# Nanobody design against a Rubrivivax beta-lactamase hydrolase domain-containing protein

Target sequence: MTEIHRLSPDYAAASHEVGADWAAVAAAGYRSVINHRPDHEDGPRQPTAAEIGERVRALGLAYAHQPVADLGFGADEVQALRELLAALPKPVLAFCRSGRRSTRLYEAVLNGLQPPEAEPEVQWLV

Starting nanobody binder, numbered sequentially: QVQLQESGGGLVQAGGSLRLSCAASGRTSSINNMGWFRQAPGKEREFVAAINLKYDFTYDADSVKGRFAISRDNAKNTVYLQMNSLKPEDTAVYYCAASDGPPNLEDARNVDYWGQGTQVTVSS

Modelled complex:
């Protein structure tokens, strides 16, 4: 069972473990996936962004790779996510290793300098 | 300004394939999305498929998933729509579409530039 944190009607964040079952992601109604993990972040056992993209697109989902190395991201990364969210079919599921980068980046898009205080809605895939 | 020129339309039997091309010219550096709409007689123009040229992802309508694929050339001036497993209901005028801004092409109101259209006819 993979935990998904819905941050808004348009955007949810999860850990890389969401990739255990991309079909479940599609069945839950997500239309796009953003991969925030740089390739080889956890060594050779980590599927590459290209490998994940093939699987995700085969299910009819849009797929974008926006690698974000750490929580020290800046205005350029925030602007890139803003543009991706304007362009991607919604709702979007984003992931990184733990989901923290995907969460913090979106909080920066929504609030500029202030993160949301409310806890995200938890969704269980299975 | 941006000009869009379609090619590749024609008559094909059901189950067949066609490849449409759309070449963009003019001030193309501002284009974020390129793609295709279609309009059958008596129907509203509907979204088919598009590619975001800046972030290099594709998206398509449910009615064509698994059958149509959009791609682009290396210069990002031309997009292609590979149409496989064609059905009579795919018969329409196909229009190339492009937008300058980030909003995607699923909503026709986001389209900034239209081509003149190319006829695709799928016979049974």
């Amino acid at each position: 069972m993979t935990e998904i944190h819905r941050l808004s009607p348009d955007y949810a964040a999860a850990s890389h473990e969401v990739g255990a079952d991309w079909a479940a992601v599609a069945a839950a109604g997500y239309r796009s996936v953003i991969n925030h993990r740089p390739d080889h972040e956890d060594g050779p056992r980590q599927p590459t962004a290209a490998e994940i993209g093939e699987r995700v697109r085969a299910l009819g989902l849009a797929y974008a790779h926006q690698p974000v190395a750490d929580l020290g991201f800046g205005a350029d990364e925030v602007q890139a996510l803003r543009e991706l969210l304007a362009a991607l079919p919604k709702p979007v599921l984003a992931f990184c290793r733990s989901g923290r980068r995907s969460t913090r980046l979106y909080e920066a898009v929504l609030n500029g300098l202030q993160p949301p205080e409310a806890e995200p809605e938890v969704q269980w895939l299975v | 300004q941006v000009q869009l020129q379609e090619s590749g339309g024609g008559l094909v039997q059901a189950g067949g394939s066609l490849r449409l091309s759309c070449a963009a010219s003019g001030r193309t550096s501002s284009i974020n999305n390129m793609g295709w709409f279609r309009q059958a007689p008596g129907k509203e123009r509907e979204f088919v498929a598009a590619i975001n040229l800046k972030y290099d992802f594709t998206y398509d309508a449910d009615s064509v998933k698994g059958r149509f694929a959009i791609s682009r050339d290396n210069a990002k001036n031309t997009v292609y729509l590979q149409m496989n497993s064609l059905k009579p209901e795919d018969t329409a005028v196909y229009y190339c579409a492009a937008s300058d801004g980030p909003p995607n092409l699923e909503d026709a109101r986001n389209v900034d530039y239209w081509g003149q259209g190319t006829q695709v006819t799928v016979s049974s």

Every structure and binding effect described here is a computational prediction, not a measurement.

## Step 1

Q: The binder's Phe57 rests against target Leu84, Ala87 and Leu88. Its Asn52 grazes target Ala87, and its Pro102 grazes target Glu83, Ala86 and Ala87. What does N52V+F57M+P102Y do?

A: The variant ranks higher and becomes the parent sequence. Val52 still only grazes target Ala87, while Met57 meets target Ala64 and Leu88. Tyr102 lies against target Glu83 and forms a backbone-to-backbone hydrogen bond with target Ala87. That grip may help, but the replacements cannot be credited separately.

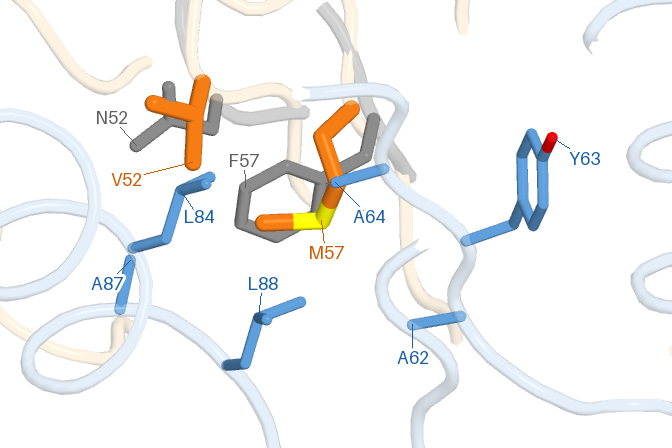
F57M+N52V near target Ala64, Ala87 and Leu88, with old side chains gray, new ones orange and target residues blue. Here and below, any dashes link polar atoms that lie close in one sampled model; some don't hold up in repeat predictions, and the text doesn't count them.

## Step 2

Q: Binder Tyr102 holds target Glu83 and Ala87. Thr58 skims target Arg57, Ala62 and Tyr63, and Pro103 skims target Ala86 and Ala87. How does T58Y+Y102V+P103R fare?

A: It ranks far lower, with no reliable docked structure. Losing the aromatic ring or the proline's rigidity may unsettle CDR3.

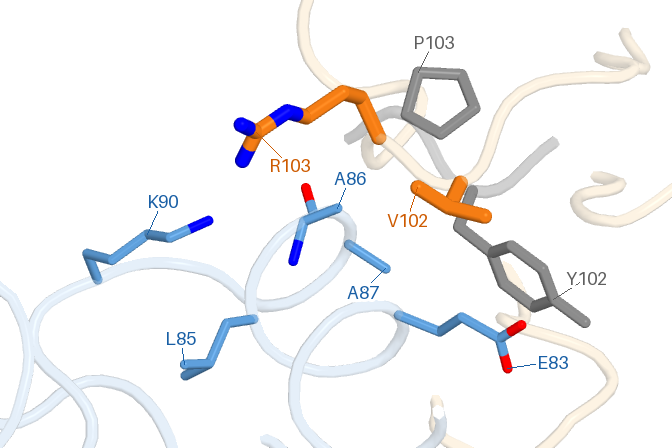
Y102V+P103R overlaid on the earlier pose, near target Glu83, Ala86 and Ala87.

## Step 3

Q: Binder Met57 contacts target Ala64 and Leu88, while Tyr102 engages target Glu83 and Ala87. What follows from M57L+Y102F?

A: Predicted affinity is higher, and both replacements enter the parent sequence. The contacts stay the same, so they do not explain the gain, though the tyrosine hydroxyl appears dispensable.

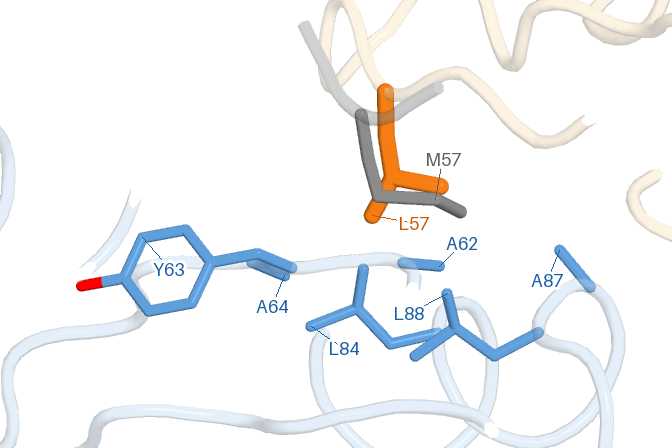
M57L near target Ala64 and Leu88.

## Step 4

Q: In CDR2, Val52 now sits against target Ala87, and Tyr59 against target Pro89. What happens with V52M+Y59M?

A: Predicted binding is much weaker, and the binder's placement becomes uncertain. Methionine may crowd position 52 or poorly imitate a flat ring against proline.

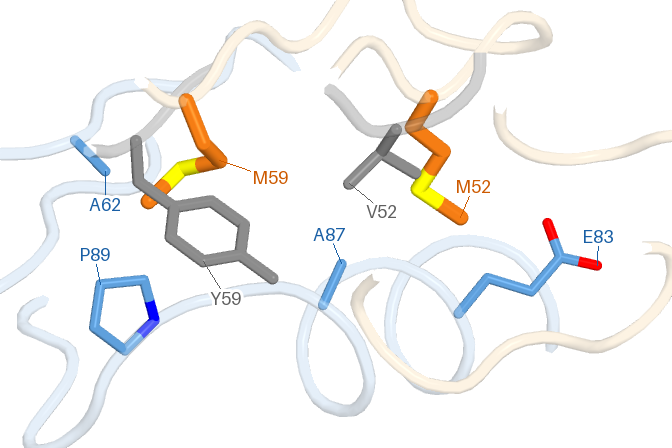
Y59M+V52M near target Ala87 and Pro89.

## Step 5

Q: Binder Phe102 contacts target Glu83 and Ala87, and Asn104 hydrogen-bonds to the backbone of target Ala86 and Ala87. What is the effect of F102K+N104L?

A: This is a far poorer predicted binder, lacking a dependable pose. Leucine's side chain cannot hydrogen-bond and lysine has no ring; either change could be responsible.

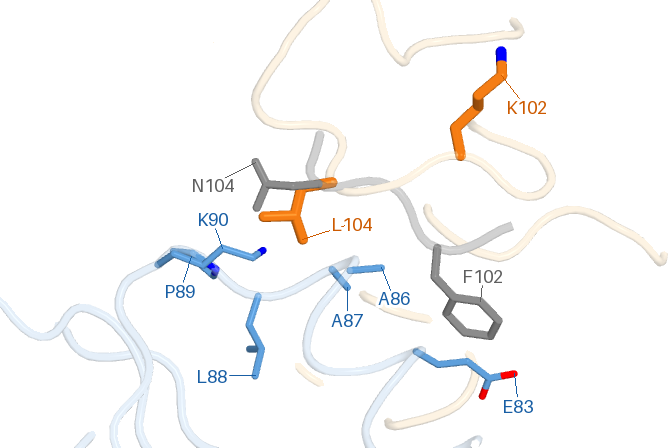
N104L+F102K overlaid on the earlier pose, near target Glu83, Ala86 and Ala87.

## Step 6

Q: Binder Tyr55 covers target Ala80, Glu83 and Leu84, hydrogen-bonding to that glutamate. Thr58 brushes target Ala62, while Glu106 forms a salt bridge with target Arg31 and touches target Pro89. Where does Y55I+T58K+E106Y rank?

A: Far lower, and no trustworthy complex emerges. Removing both the tyrosine hydroxyl and the negative charge plausibly costs important polar contacts.

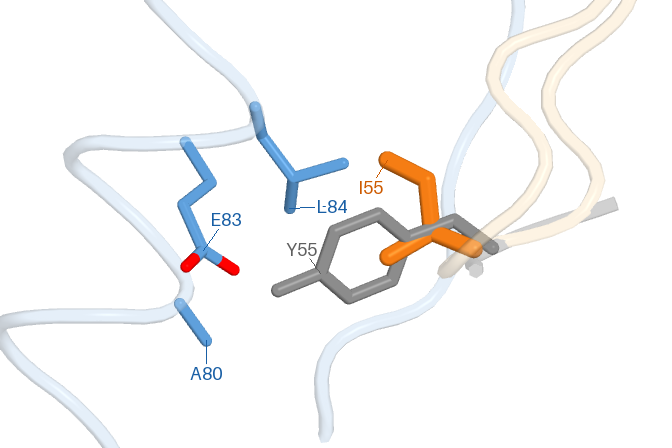
Y55I overlaid on the earlier pose, near target Ala80, Glu83 and Leu84.

## Step 7

Q: Binder Val52 rests on target Ala87. What does restoring the starting residue, V52N, do?

A: The modelled interface deteriorates sharply. Asn52 still meets target Ala87, but binder Tyr55 loses target Ala80, and binder Phe102 loses its backbone hydrogen bond. A small nonpolar side chain probably suits the alanine's methyl group better and helps seat the surrounding loops.

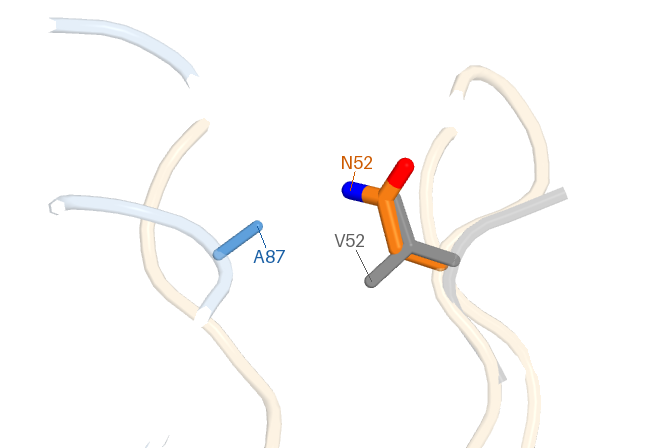
V52N near target Ala87, with the old binder overlaid on the new pose.

## Step 8

Q: Binder Val52 touches target Ala87, Lys54 forms a salt bridge with target Glu83, and Phe102 contacts both those target residues. How does V52D+K54Y+F102R compare?

A: Predicted affinity is far lower, with no credible pose. Possible causes include placing a charge against alanine, removing the salt bridge and losing the ring at 102.

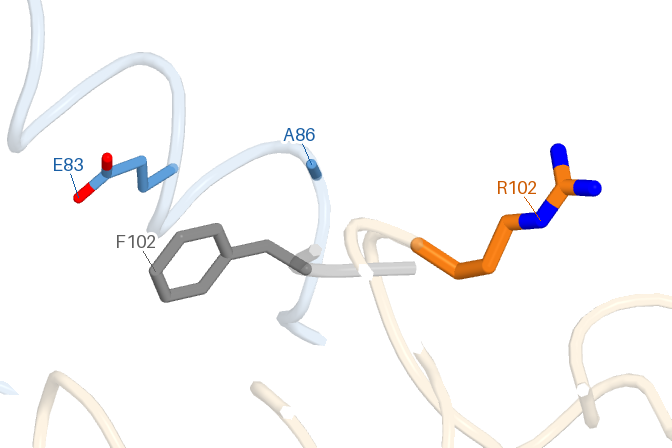
F102R overlaid on the earlier pose, near target Glu83 and Ala86.

## Step 9

Q: In CDR3, Pro103 lightly touches target Ala86 and Ala87, while Asn104 hydrogen-bonds to their backbone. What comes of P103W+N104D?

A: The variant ranks much lower and cannot be placed reliably. Aspartate lacks asparagine's side-chain hydrogen-bond donor, and tryptophan may distort the loop, but their effects are not separated.

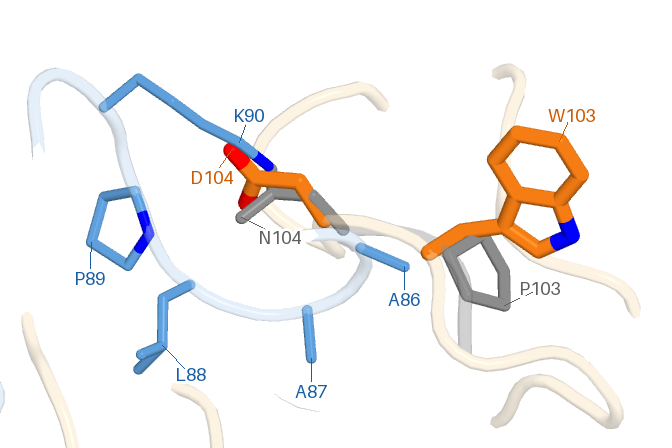
N104D+P103W near target Ala86, Ala87 and Pro89.

## Step 10

Q: Binder Phe102 lies against target Glu83 and shares a backbone hydrogen bond with target Ala87. What does F102K do alone?

A: Predicted binding becomes far weaker, leaving no convincing pose. Although lysine could pair with glutamate, a ring's broad surface seems more valuable here. This replacement could by itself account for step 5.

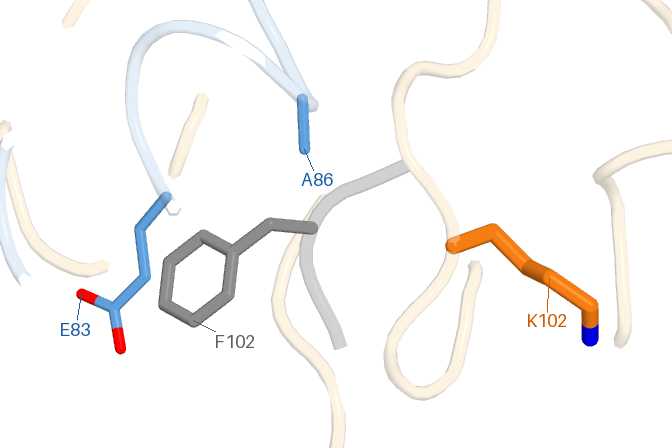
F102K overlaid on the earlier pose, near target Glu83 and Ala86.

## Step 11

Q: Binder Tyr59 leans on target Pro89. How does Y59G fare?

A: It is a much poorer predicted binder, with an uncertain docking position. Aromatic rings stack well on proline, whereas glycine removes that surface and may loosen the backbone.

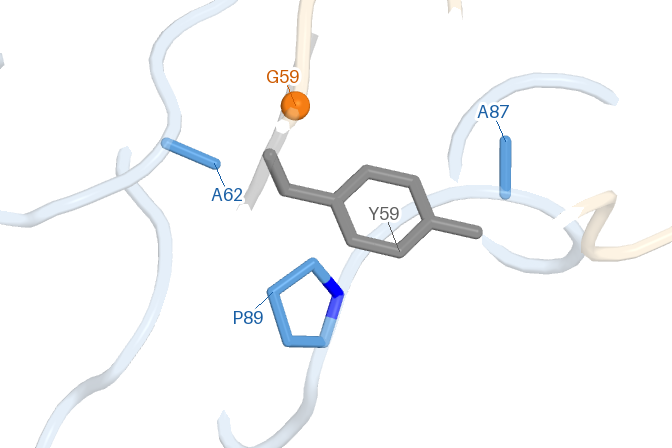
Y59G near target Ala62, Ala87 and Pro89.

## Step 12

Q: Binder Leu57 nestles against target Ala64 and Leu88. What is the result of L57T?

A: The modelled interface improves, and Thr57 joins the parent sequence. It keeps those contacts, reaches target Tyr63 and hydrogen-bonds to that residue's backbone. Threonine likely suits this strand by offering a hydroxyl to the backbone and a methyl to nonpolar neighbours.

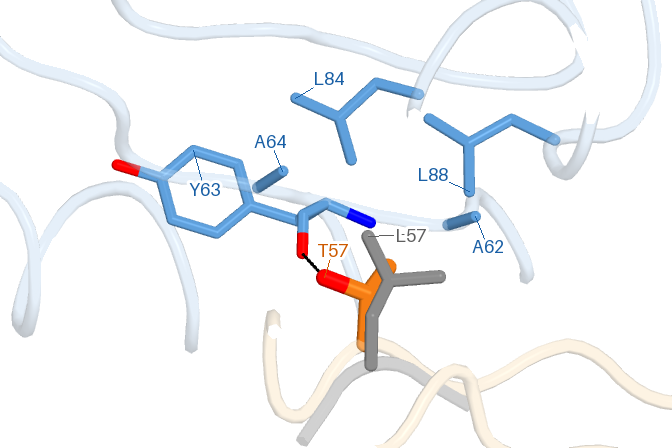
L57T near target Tyr63, Ala64 and Leu88.

## Step 13

Q: Binder Tyr55 spans target Ala80, Glu83 and Leu84, with a hydrogen bond to the glutamate. What happens with Y55V?

A: Predicted affinity is much lower, and no dependable complex forms. Valine is probably too short to cover this helix face, and it has no hydroxyl.

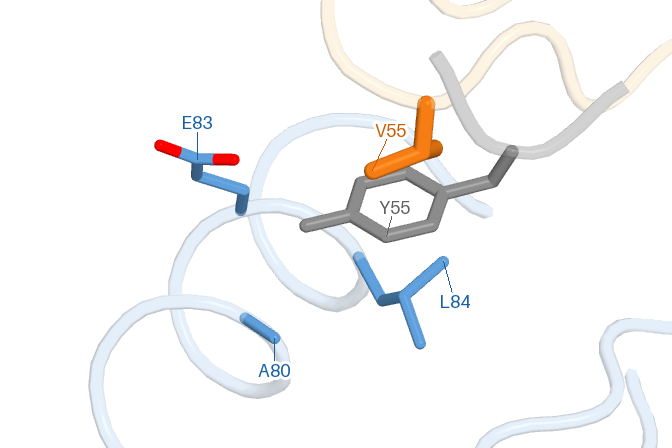
Y55V near target Ala80, Glu83 and Leu84.

## Step 14

Q: Binder Tyr59 contacts target Pro89, Phe102 holds target Glu83 and Ala87, and Pro103 skims target Ala86 and Ala87. Where does Y59N+F102L+P103R rank?

A: It ranks far lower. Asn59 still meets target Pro89, Arg103 skims the same alanines, and Leu102 keeps target Glu83 but loses the backbone hydrogen bond. Binder Asn104 also loses its bond to target Ala87, and binder Glu106 leaves target Pro89. Together, the replacements seem to shift CDR3.

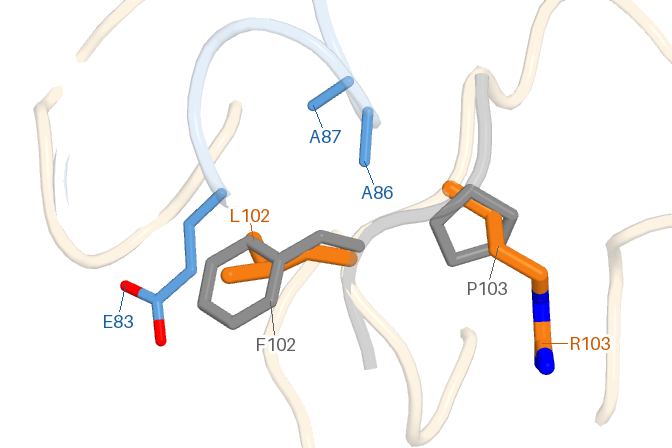
F102L+P103R near target Glu83, Ala86 and Ala87.

## Step 15

Q: Binder Thr57 touches target Tyr63, Ala64 and Leu88 and hydrogen-bonds to the strand's backbone. What does T57Y do?

A: Predicted binding is much weaker, without a reliable pose. Tyrosine probably cannot put its hydroxyl where threonine does. Bulk alone is an incomplete explanation, since the starting design accommodates phenylalanine here.

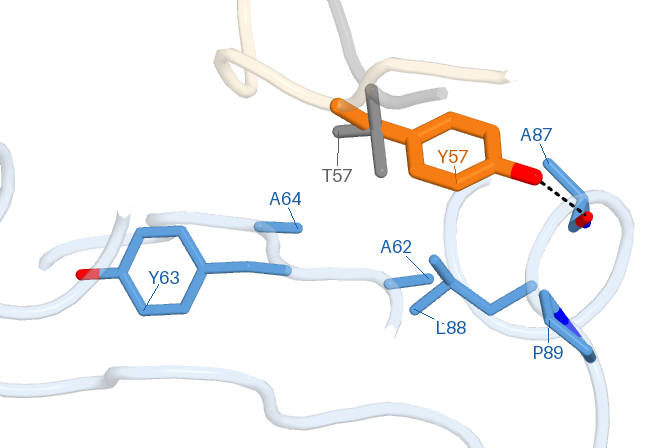
T57Y near target Tyr63, Ala64 and Leu88.

## Step 16

Q: In CDR1, Asn33 grazes target Ala87. Binder Tyr55 covers target Ala80, Glu83 and Leu84, and Phe102 engages target Glu83 and Ala87. How does N33F+Y55H+F102L compare?

A: The variant ranks far lower, and its pose is unresolved. Histidine's shorter reach, the lost ring at 102 or crowding at 33 could each contribute.

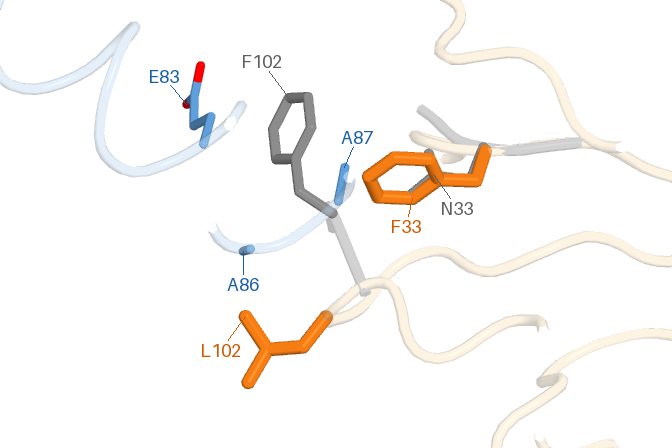
F102L+N33F overlaid on the earlier pose, near target Glu83, Ala86 and Ala87.

## What this target wants

The best design comes from step 12 and differs from the start by N52V+F57T+P102F. It ranks far higher than the start, and its interface is predicted with confidence.

Final sequence: QVQLQESGGGLVQAGGSLRLSCAASGRTSSINNMGWFRQAPGKEREFVAAIVLKYDTTYDADSVKGRFAISRDNAKNTVYLQMNSLKPEDTAVYYCAASDGFPNLEDARNVDYWGQGTQVTVSS

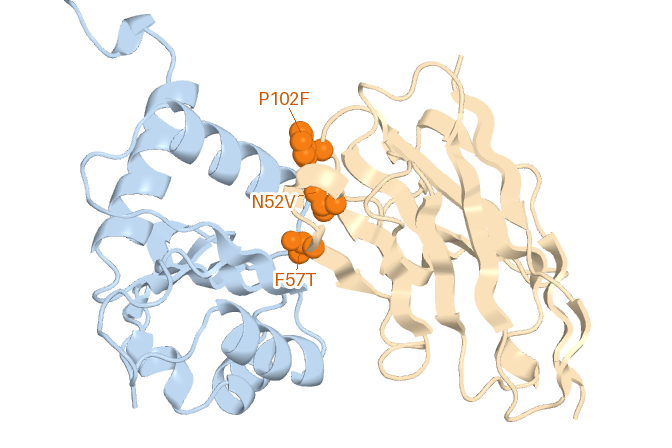
The final complex, with the target pale blue, the binder pale orange and side chains that differ from the start as orange spheres.

Along the target's helix, the predictions favor small, nonpolar Val52 against target Ala87, a tyrosine at 55 to cover target Ala80 and Leu84 while bonding to Glu83, and an aromatic ring at 102 against target Glu83. Beside the helix, they favor compact, hydroxyl-bearing Thr57 at the backbone of target Tyr63, and the ring of Tyr59 on target Pro89.

The modelled interface also pairs binder Lys54 with target Glu83, binder Glu106 with target Arg31, and binder Asn104 with the backbone of target Ala86 and Ala87. These residues and binder Pro103 change only in combinations, so the case for keeping each is less direct.

The predictions disfavor asparagine at binder position 52, valine at 55, tyrosine at 57, glycine at 59 and lysine at 102, each of which causes a large drop on its own.